Fitting a minibinder to a helical face of cytochrome c

The chemical problem at this site was to cover greasy side chains without offending the charged ones beside them. The target, cytochrome c from a Marinimicrobia bacterium, presented helices on which leucine, isoleucine, alanine and tryptophan lay among aspartates, arginines and lysines.

The target sequence was: MKSTKVLSLLIIIHVACQLQTVSEQPSDSLTILDNMAIRGASYDSIETGISDKDYERIRKASLVIVELSSISEIERNKLALIIGKNEIPSFIHFDQMVILHSDSIRLAAEREDLPEIRFHFNVLDKKACGGCHDNYWKKVDDWKKNR

The starting binder, 80 residues long, was: MPRLDLTGRTPEEVRRELARLVEEARRDPGSPYQSPRDILSALVSTLFGRDLPLFRQAVRVVVRHAEKQGLWWSLFPGRR

Predicted starting complex, target first:
């Protein structure tokens, strides 16, 4: 079940954006999907860092989540169209958990406190990331397929 | 994770190289990058703290090209 090439089930809506490039998009604006991609890559770096006891890697990767993956109000408003406005407080709760536990990992990495790093990484993985994905993953996936 | 040195490249050069690497990740079993997520991990290692605008642009390029190639889900953990 190891990762690589998980078969994509996505059928890209017609030509919806087959011509999509970054040429006409605002260069400094990140979407919610961009933010989630940053979180995933940084999550992997933290996991590797824990295995290798590489505290600098853990600190850098957790800092990336804290500083570069915050989800803007504009992107939250777009998300409201996908998951429903009444779900936004719950989404914000999970998003805040991601940031909180990632910052705790960063601080624990500065102290080289591996037990504390493992504790917060487990909460990050199972409750913050998992909680949001359990609740909203299908709606986002359906929206992407329907465009 | 292999280093990905984009220092000194123009935005257009960055766009072309990252698009190429995303394609390579899909099609070349010999690539040091086996998925778009590997490319993003390399960017975290190399550009963070050096050029934040370029890092943000690089992320957008990788994500958009992965979406176009049907590799979107490979950017995210598929399990908990």

Every structure here was computed, and every gain, loss or tie was an estimate rather than a measurement. At the outset, the binder's second helix lay against target Ala37, Gly40 and Asp44, its third against target Leu30, Ile38 and Leu68, and its aromatic end against target Leu33 and Trp137. Each mutant was built on and compared with the template, the best design up to that point. Substitutions always refer to the binder.

Arg64Ser/Trp72Val was predicted to be harmless. Position 64, on the third helix, had no stable contact either way. On the fourth helix, valine kept the tryptophan's contact with target Leu33 but lost target Lys144, suggesting that the large ring was dispensable.

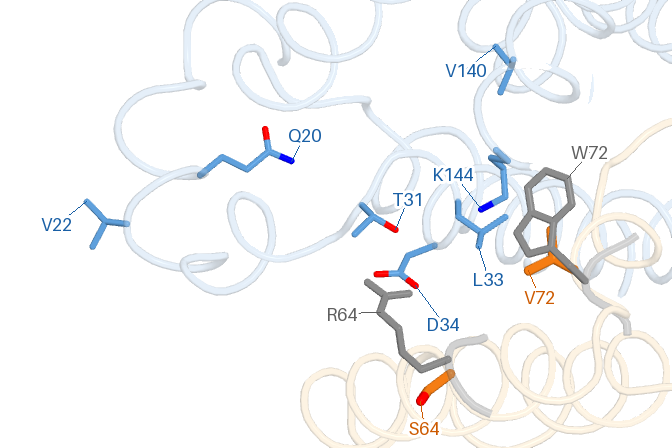
Arg64Ser/Trp72Val near target Leu33, Asp34 and Lys144, with old side chains in gray, new ones in orange and target residues in blue. Each close-up shows one of several predicted models, with close polar atoms joined by dashes; the text follows the consensus of the predictions, so the two can differ.

Lys68Met made no predicted difference. The lysine, on the third helix, had no lasting partner, and methionine only grazed target Gln18.

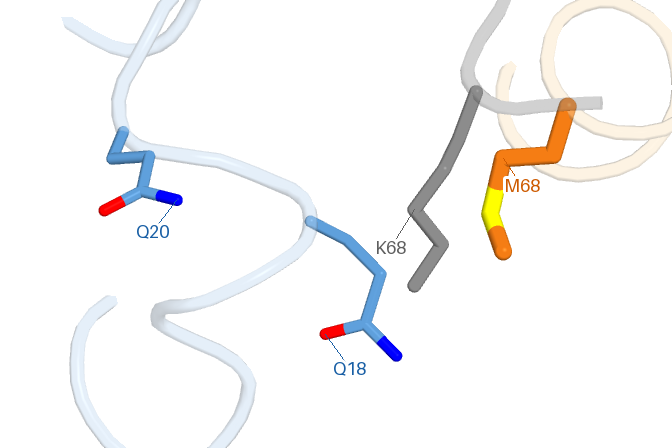
Lys68Met beside target Gln18 and Gln20.

Val63Trp/Gly70Ser was expected to hurt, and yielded no reliable model of the complex. Val63 had brushed target Asp34 and Ala37, while Gly70 sat in a loop without steady contacts. Tryptophan may have been too bulky, or the loop may have needed glycine's flexibility.

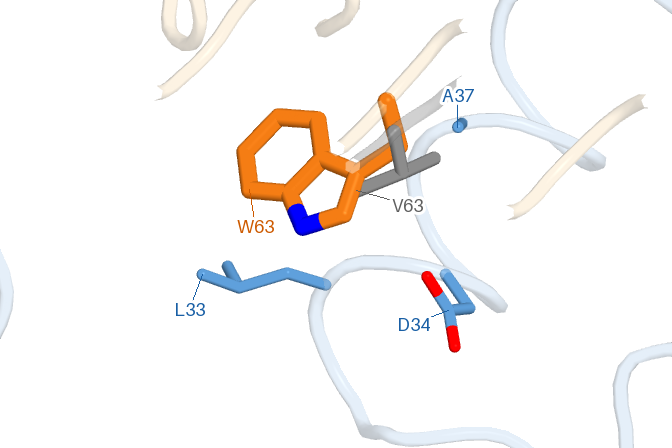
Val63Trp beside target Leu33, Asp34 and Ala37.

Arg64Asn/Leu75Met tied with the template by the score. Position 64 again found no partner, and methionine rested on target Ala37 as leucine had, so either flexible nonpolar chain seemed able to cover that methyl group.

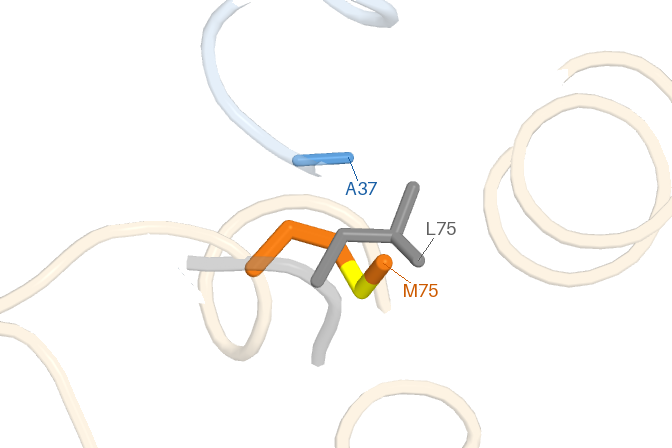
Leu75Met beside target Ala37.

Phe76Leu/Arg80Glu brought neither a predicted gain nor a loss. In the tail, leucine preserved the phenylalanine's packing against target Met36 and Trp137, and binder Pro77 also reached that methionine. Reversing the terminal charge removed only a glancing contact with target Asp125.

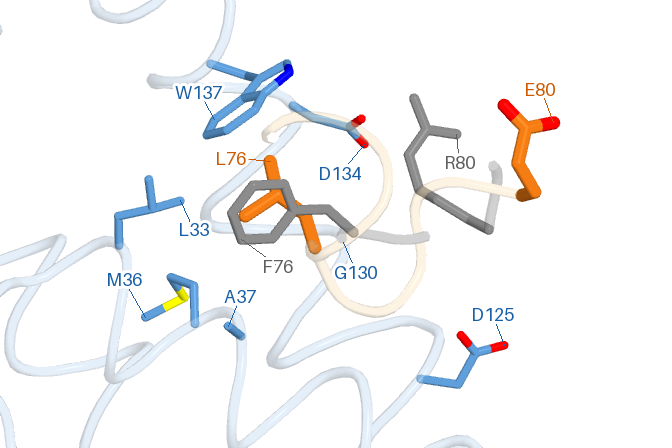
Phe76Leu/Arg80Glu with target Met36, Asp125 and Trp137.

Arg64His/Arg79Tyr left predicted binding about where it was. Neither position held the target before or after. Binder Trp72 picked up target Val140 and Asp141, to no evident benefit.

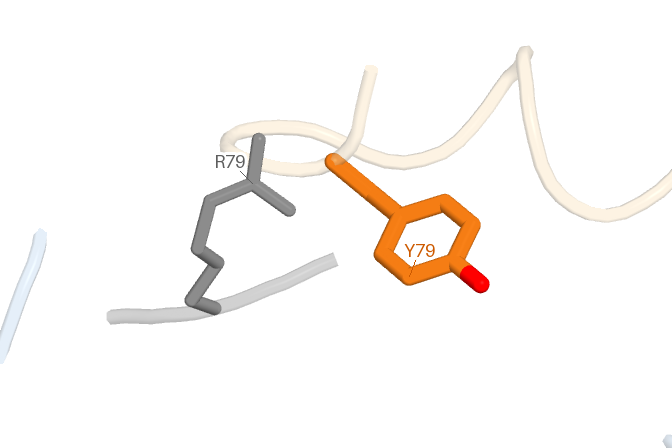
Arg79Tyr, with the old binder laid onto the new pose and no target residue close enough to draw.

Gln34Glu/Val44Ser was predicted to be neutral. Loop position 34 stayed unengaged, and on the second helix serine skimmed target Val64 much as valine had. Binder Arg37 lost its hydrogen bond to the backbone of target Gly40, while binder Arg56 gained a salt bridge to target Asp28.

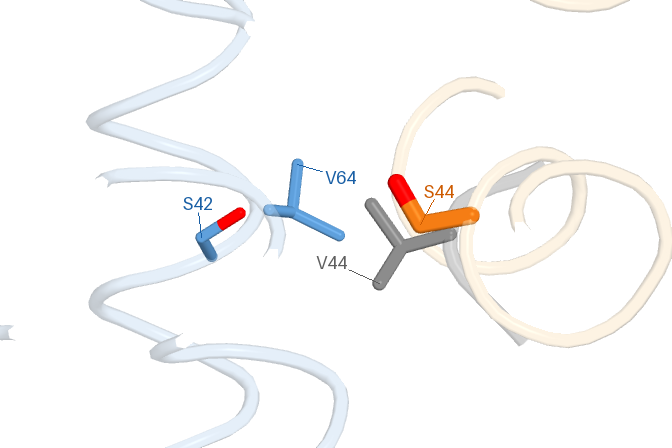
Val44Ser beside target Ser42 and Val64.

Gln34Leu/Lys68Phe was inferior by the score, and the binder could not be placed with confidence. Neither original residue had a steady partner and both positions had tolerated other substitutions, so the contacts did not explain this loss.

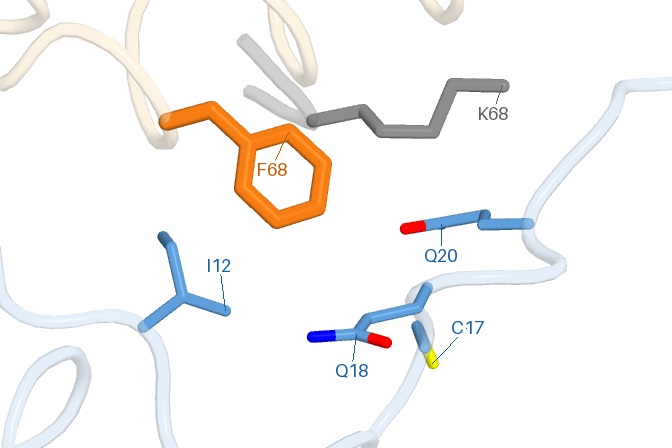
Lys68Phe, with the mutant laid onto the template's pose near target Ile12, Cys17, Gln18 and Gln20.

Arg56Phe/Lys68Arg was expected neither to help nor to hurt. On the third helix, Arg56 had leaned on target Leu30, and phenylalanine extended this to target Ile38 and Leu68, while position 68 remained free. The ring suited that greasy patch, but the binder shifted and its Arg37 lost the backbone hydrogen bond, perhaps offsetting the added packing.

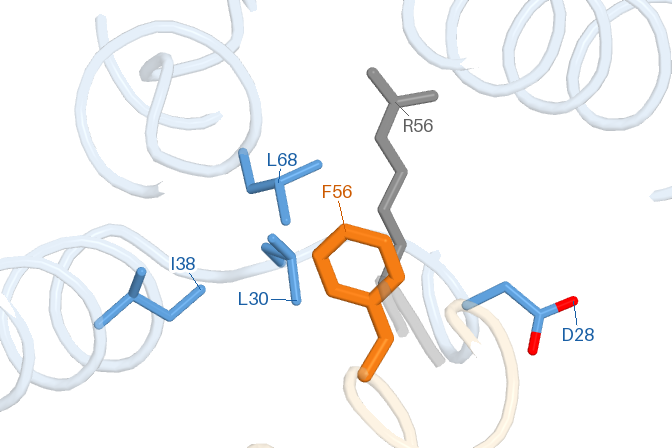
Arg56Phe among target Asp28, Leu30, Ile38 and Leu68.

Ser45Asp/Phe48His was predicted to improve binding. Binder Ser45, on the second helix, had been idle, whereas aspartate formed a hydrogen bond to the target's own Ser45 and a salt bridge to target Arg57. In the following loop, histidine kept target Leu63, gave up target Val64 and Leu68, and met target Lys60. Binder Ser41 also gained a hydrogen bond to the backbone of target Ala41. The new charge pair was a plausible cause, although neither substitution was tested alone. Both entered the template.

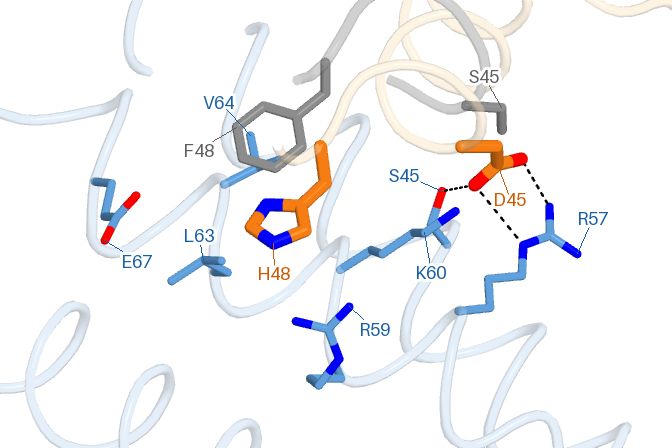
Ser45Asp/Phe48His with target Ser45, Arg57, Lys60, Leu63 and Val64.

Arg37Glu gave a predicted loss. This second-helix arginine had packed against target Gly40, donated a hydrogen bond to its backbone and paired with target Asp44. Glutamate barely reached that aspartate, and binder Leu75 and Phe76 slipped off target Ala37 and Trp137, respectively. Replacing an attraction with two facing negative charges probably accounted for the damage.

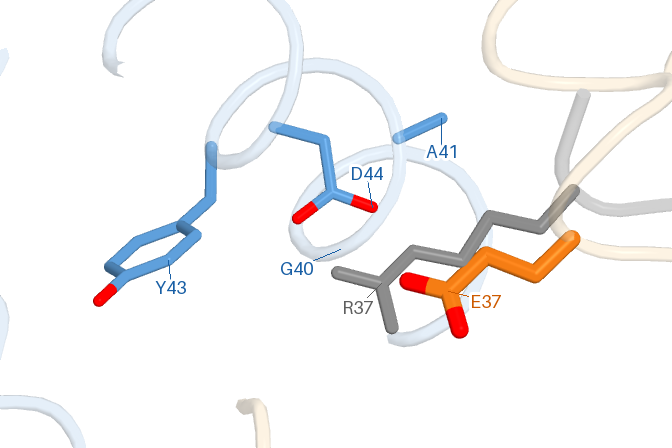
Arg37Glu beside target Gly40, Ala41, Tyr43 and Asp44.

His48Arg/Pro77Tyr was level with the template by the score. Histidine's contacts with target Lys60 and Leu63 disappeared, as did proline's with target Gly40, and neither newcomer found a stable partner. The backbone of binder Leu47 gained a hydrogen bond to target Lys60. The histidine thus appeared inessential.

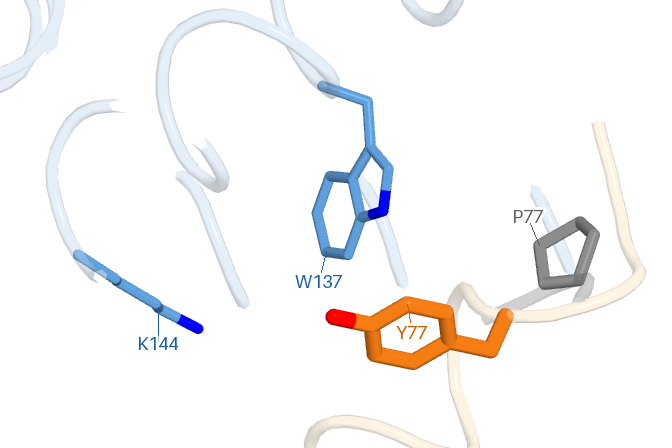
Pro77Tyr near target Trp137 and Lys144, with the old binder laid onto the new pose.

Ser41Val/Arg56Phe was predicted to be helpful. Valine traded the serine's hydrogen bond for packing against target Ala41 and Asp44. Phenylalanine spread beyond target Leu30 to Pro26, Ile38 and Leu68, and binder Glu67 formed a salt bridge with target Lys144. Since Phe56 had earlier appeared in a neutral pair, the gain may have come from valine's fit or from the combination. Both substitutions were carried forward.

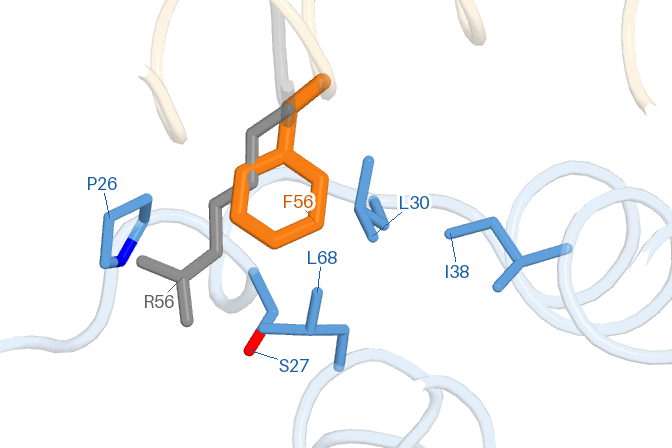
Arg56Phe among target Pro26, Leu30, Ile38 and Leu68.

Leu52Asp/Phe56Arg produced no clear predicted change. Aspartate still touched target Leu68 as leucine had, and arginine retreated to target Leu30 alone. Binder Val44 and Phe55 gained packing on target Ala41 and Val64, respectively, which may have compensated for the more polar third helix.

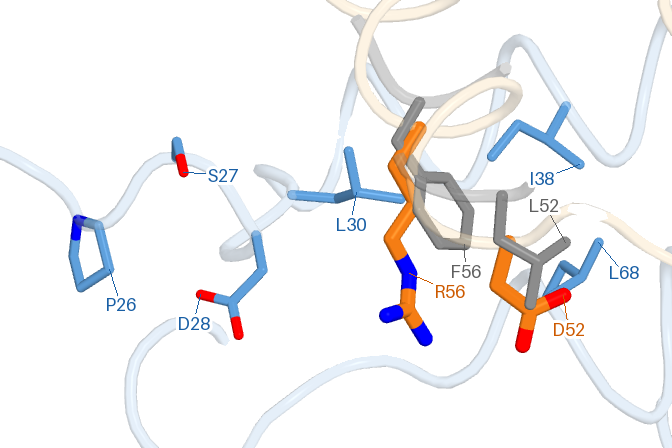
Leu52Asp/Phe56Arg with target Pro26, Leu30, Ile38 and Leu68.

Asp45Ser/Val59His was predicted to impair binding severely, leaving no trustworthy pose. It removed the aspartate that had held target Ser45 and Arg57, and put a polar ring where valine had nestled against target Asp34 and Ile38. The starting design had managed with serine, which cast suspicion on histidine, but the two effects were not separated.

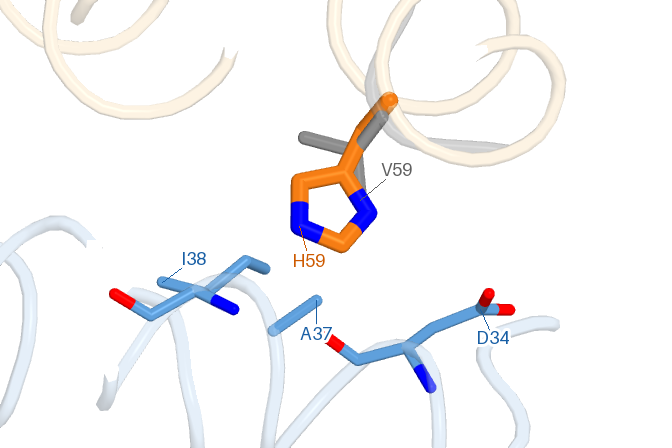
Val59His, with the mutant laid onto the template's pose beside target Asp34, Ala37 and Ile38.

Leu47Ile/Phe56Arg was predicted to be harmless. Isoleucine, like leucine, only brushed the target near Val64 and Leu68, and arginine again kept just target Leu30. The binder shifted and made new hydrogen bonds involving target Lys60 and Asp28. Once more the ring at 56 looked replaceable.

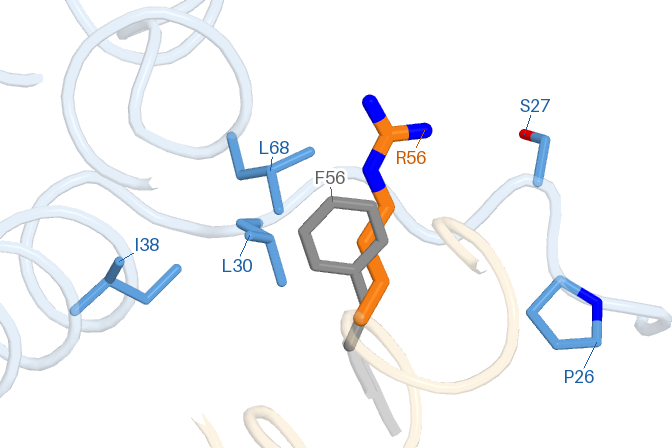
Phe56Arg beside target Pro26, Leu30, Ile38 and Leu68.

Val59Leu/Phe76Leu matched the template by the score. Leu59 kept target Ile38 but lost target Asp34, and binder Phe56 moved off that isoleucine. Leu76 released target Leu33 while retaining target Met36, His133 and Trp137. Aliphatic side chains apparently sufficed at both places.

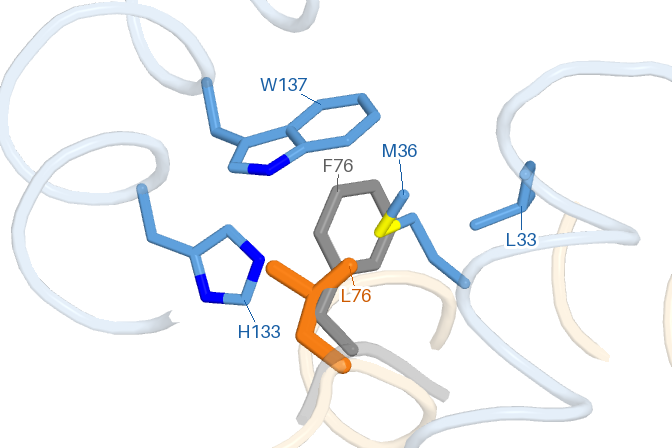
Phe76Leu with target Leu33, Met36, His133 and Trp137, the old binder laid onto the new pose.

Phe76Val was superior by the score. Phenylalanine had touched target Leu33, Met36, His133 and Trp137, whereas valine kept only His133, and binder Pro77 exchanged target Tyr43 for Met36. A smaller, branched side chain may have let the tail settle, but the contacts alone did not explain the gain. Valine joined the template.

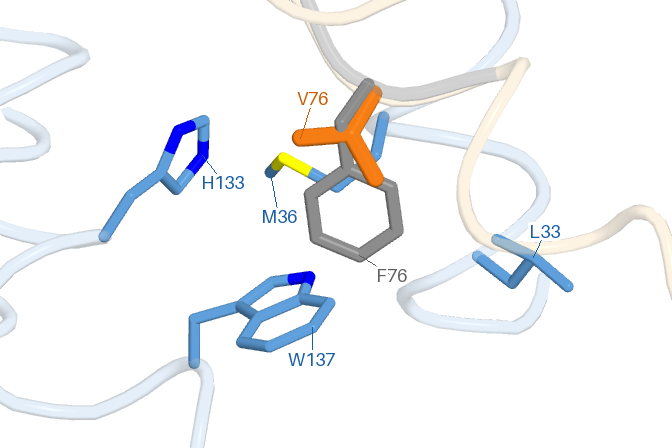
Phe76Val with target Leu33, Met36, His133 and Trp137.

Leu52Trp/Pro77Arg gave a large predicted loss. Tryptophan left target Leu68 for target Glu67, and binder Phe55 also lost that leucine. Arginine abandoned proline's seat on target Met36, Arg39, Gly40 and Cys129 for target Trp137. Both positions had tolerated other substitutions in earlier templates, so bulk at 52 or a positive charge near target Arg39 might have been responsible.

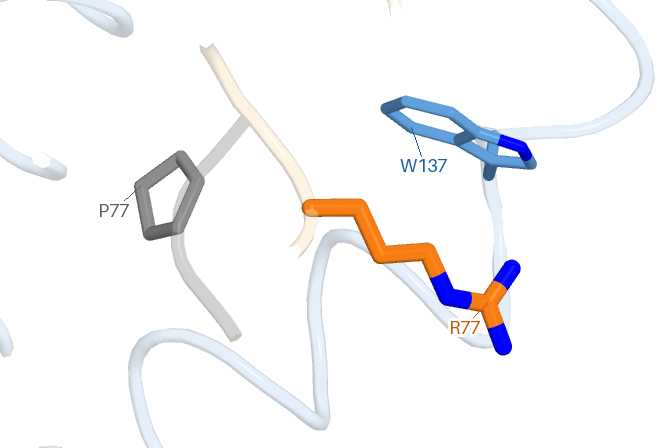
Pro77Arg near target Trp137, with the old binder laid onto the new pose.

The best design overall carried Ser41Val/Ser45Asp/Phe48His/Arg56Phe/Phe76Val. It was far superior to the start by the score, and its interface was modelled with confidence.

Its sequence was: MPRLDLTGRTPEEVRRELARLVEEARRDPGSPYQSPRDILVALVDTLHGRDLPLFFQAVRVVVRHAEKQGLWWSLVPGRR

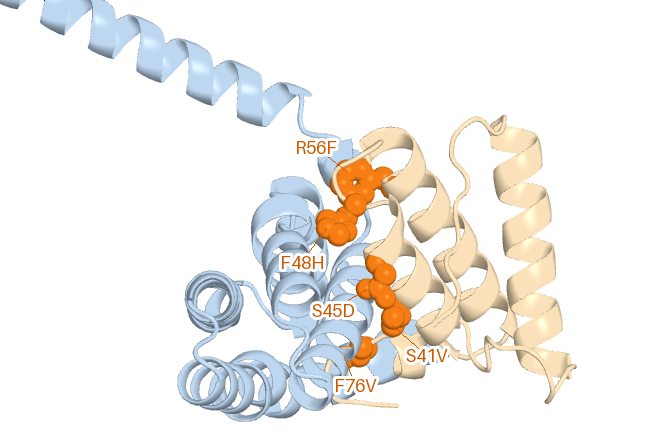
The final complex, with the target in pale blue, the binder in pale orange and side chains that differ from the start as orange spheres.

The predictions favored nonpolar packing flanked by matched charges. On the binder's second helix, that meant Arg37 facing target Gly40 and Asp44, Asp45 facing target Ser45 and Arg57, and a compact valine at 41 between them. Only the arginine among these was tested alone. On the third helix, binder Leu52, Phe55, Phe56 and Val59 covered the patch formed by target Leu30, Ile38 and Leu68, although 52 and 56 also accepted charged residues. Binder Glu67 paired with target Lys144, Trp72 and Trp73 lay against target Trp137, and in the tail a small valine was preferred to phenylalanine at 76.

The predictions argued most directly against an acid at binder position 37. Less certainly, because each came with a second substitution, they discouraged tryptophan at 52 or 63, histidine at 59, serine at 70, arginine at 77, and leucine at 34 together with phenylalanine at 68. What this target appeared to want was complementary charges and modestly sized nonpolar side chains, since additional contacts did not by themselves improve predicted binding.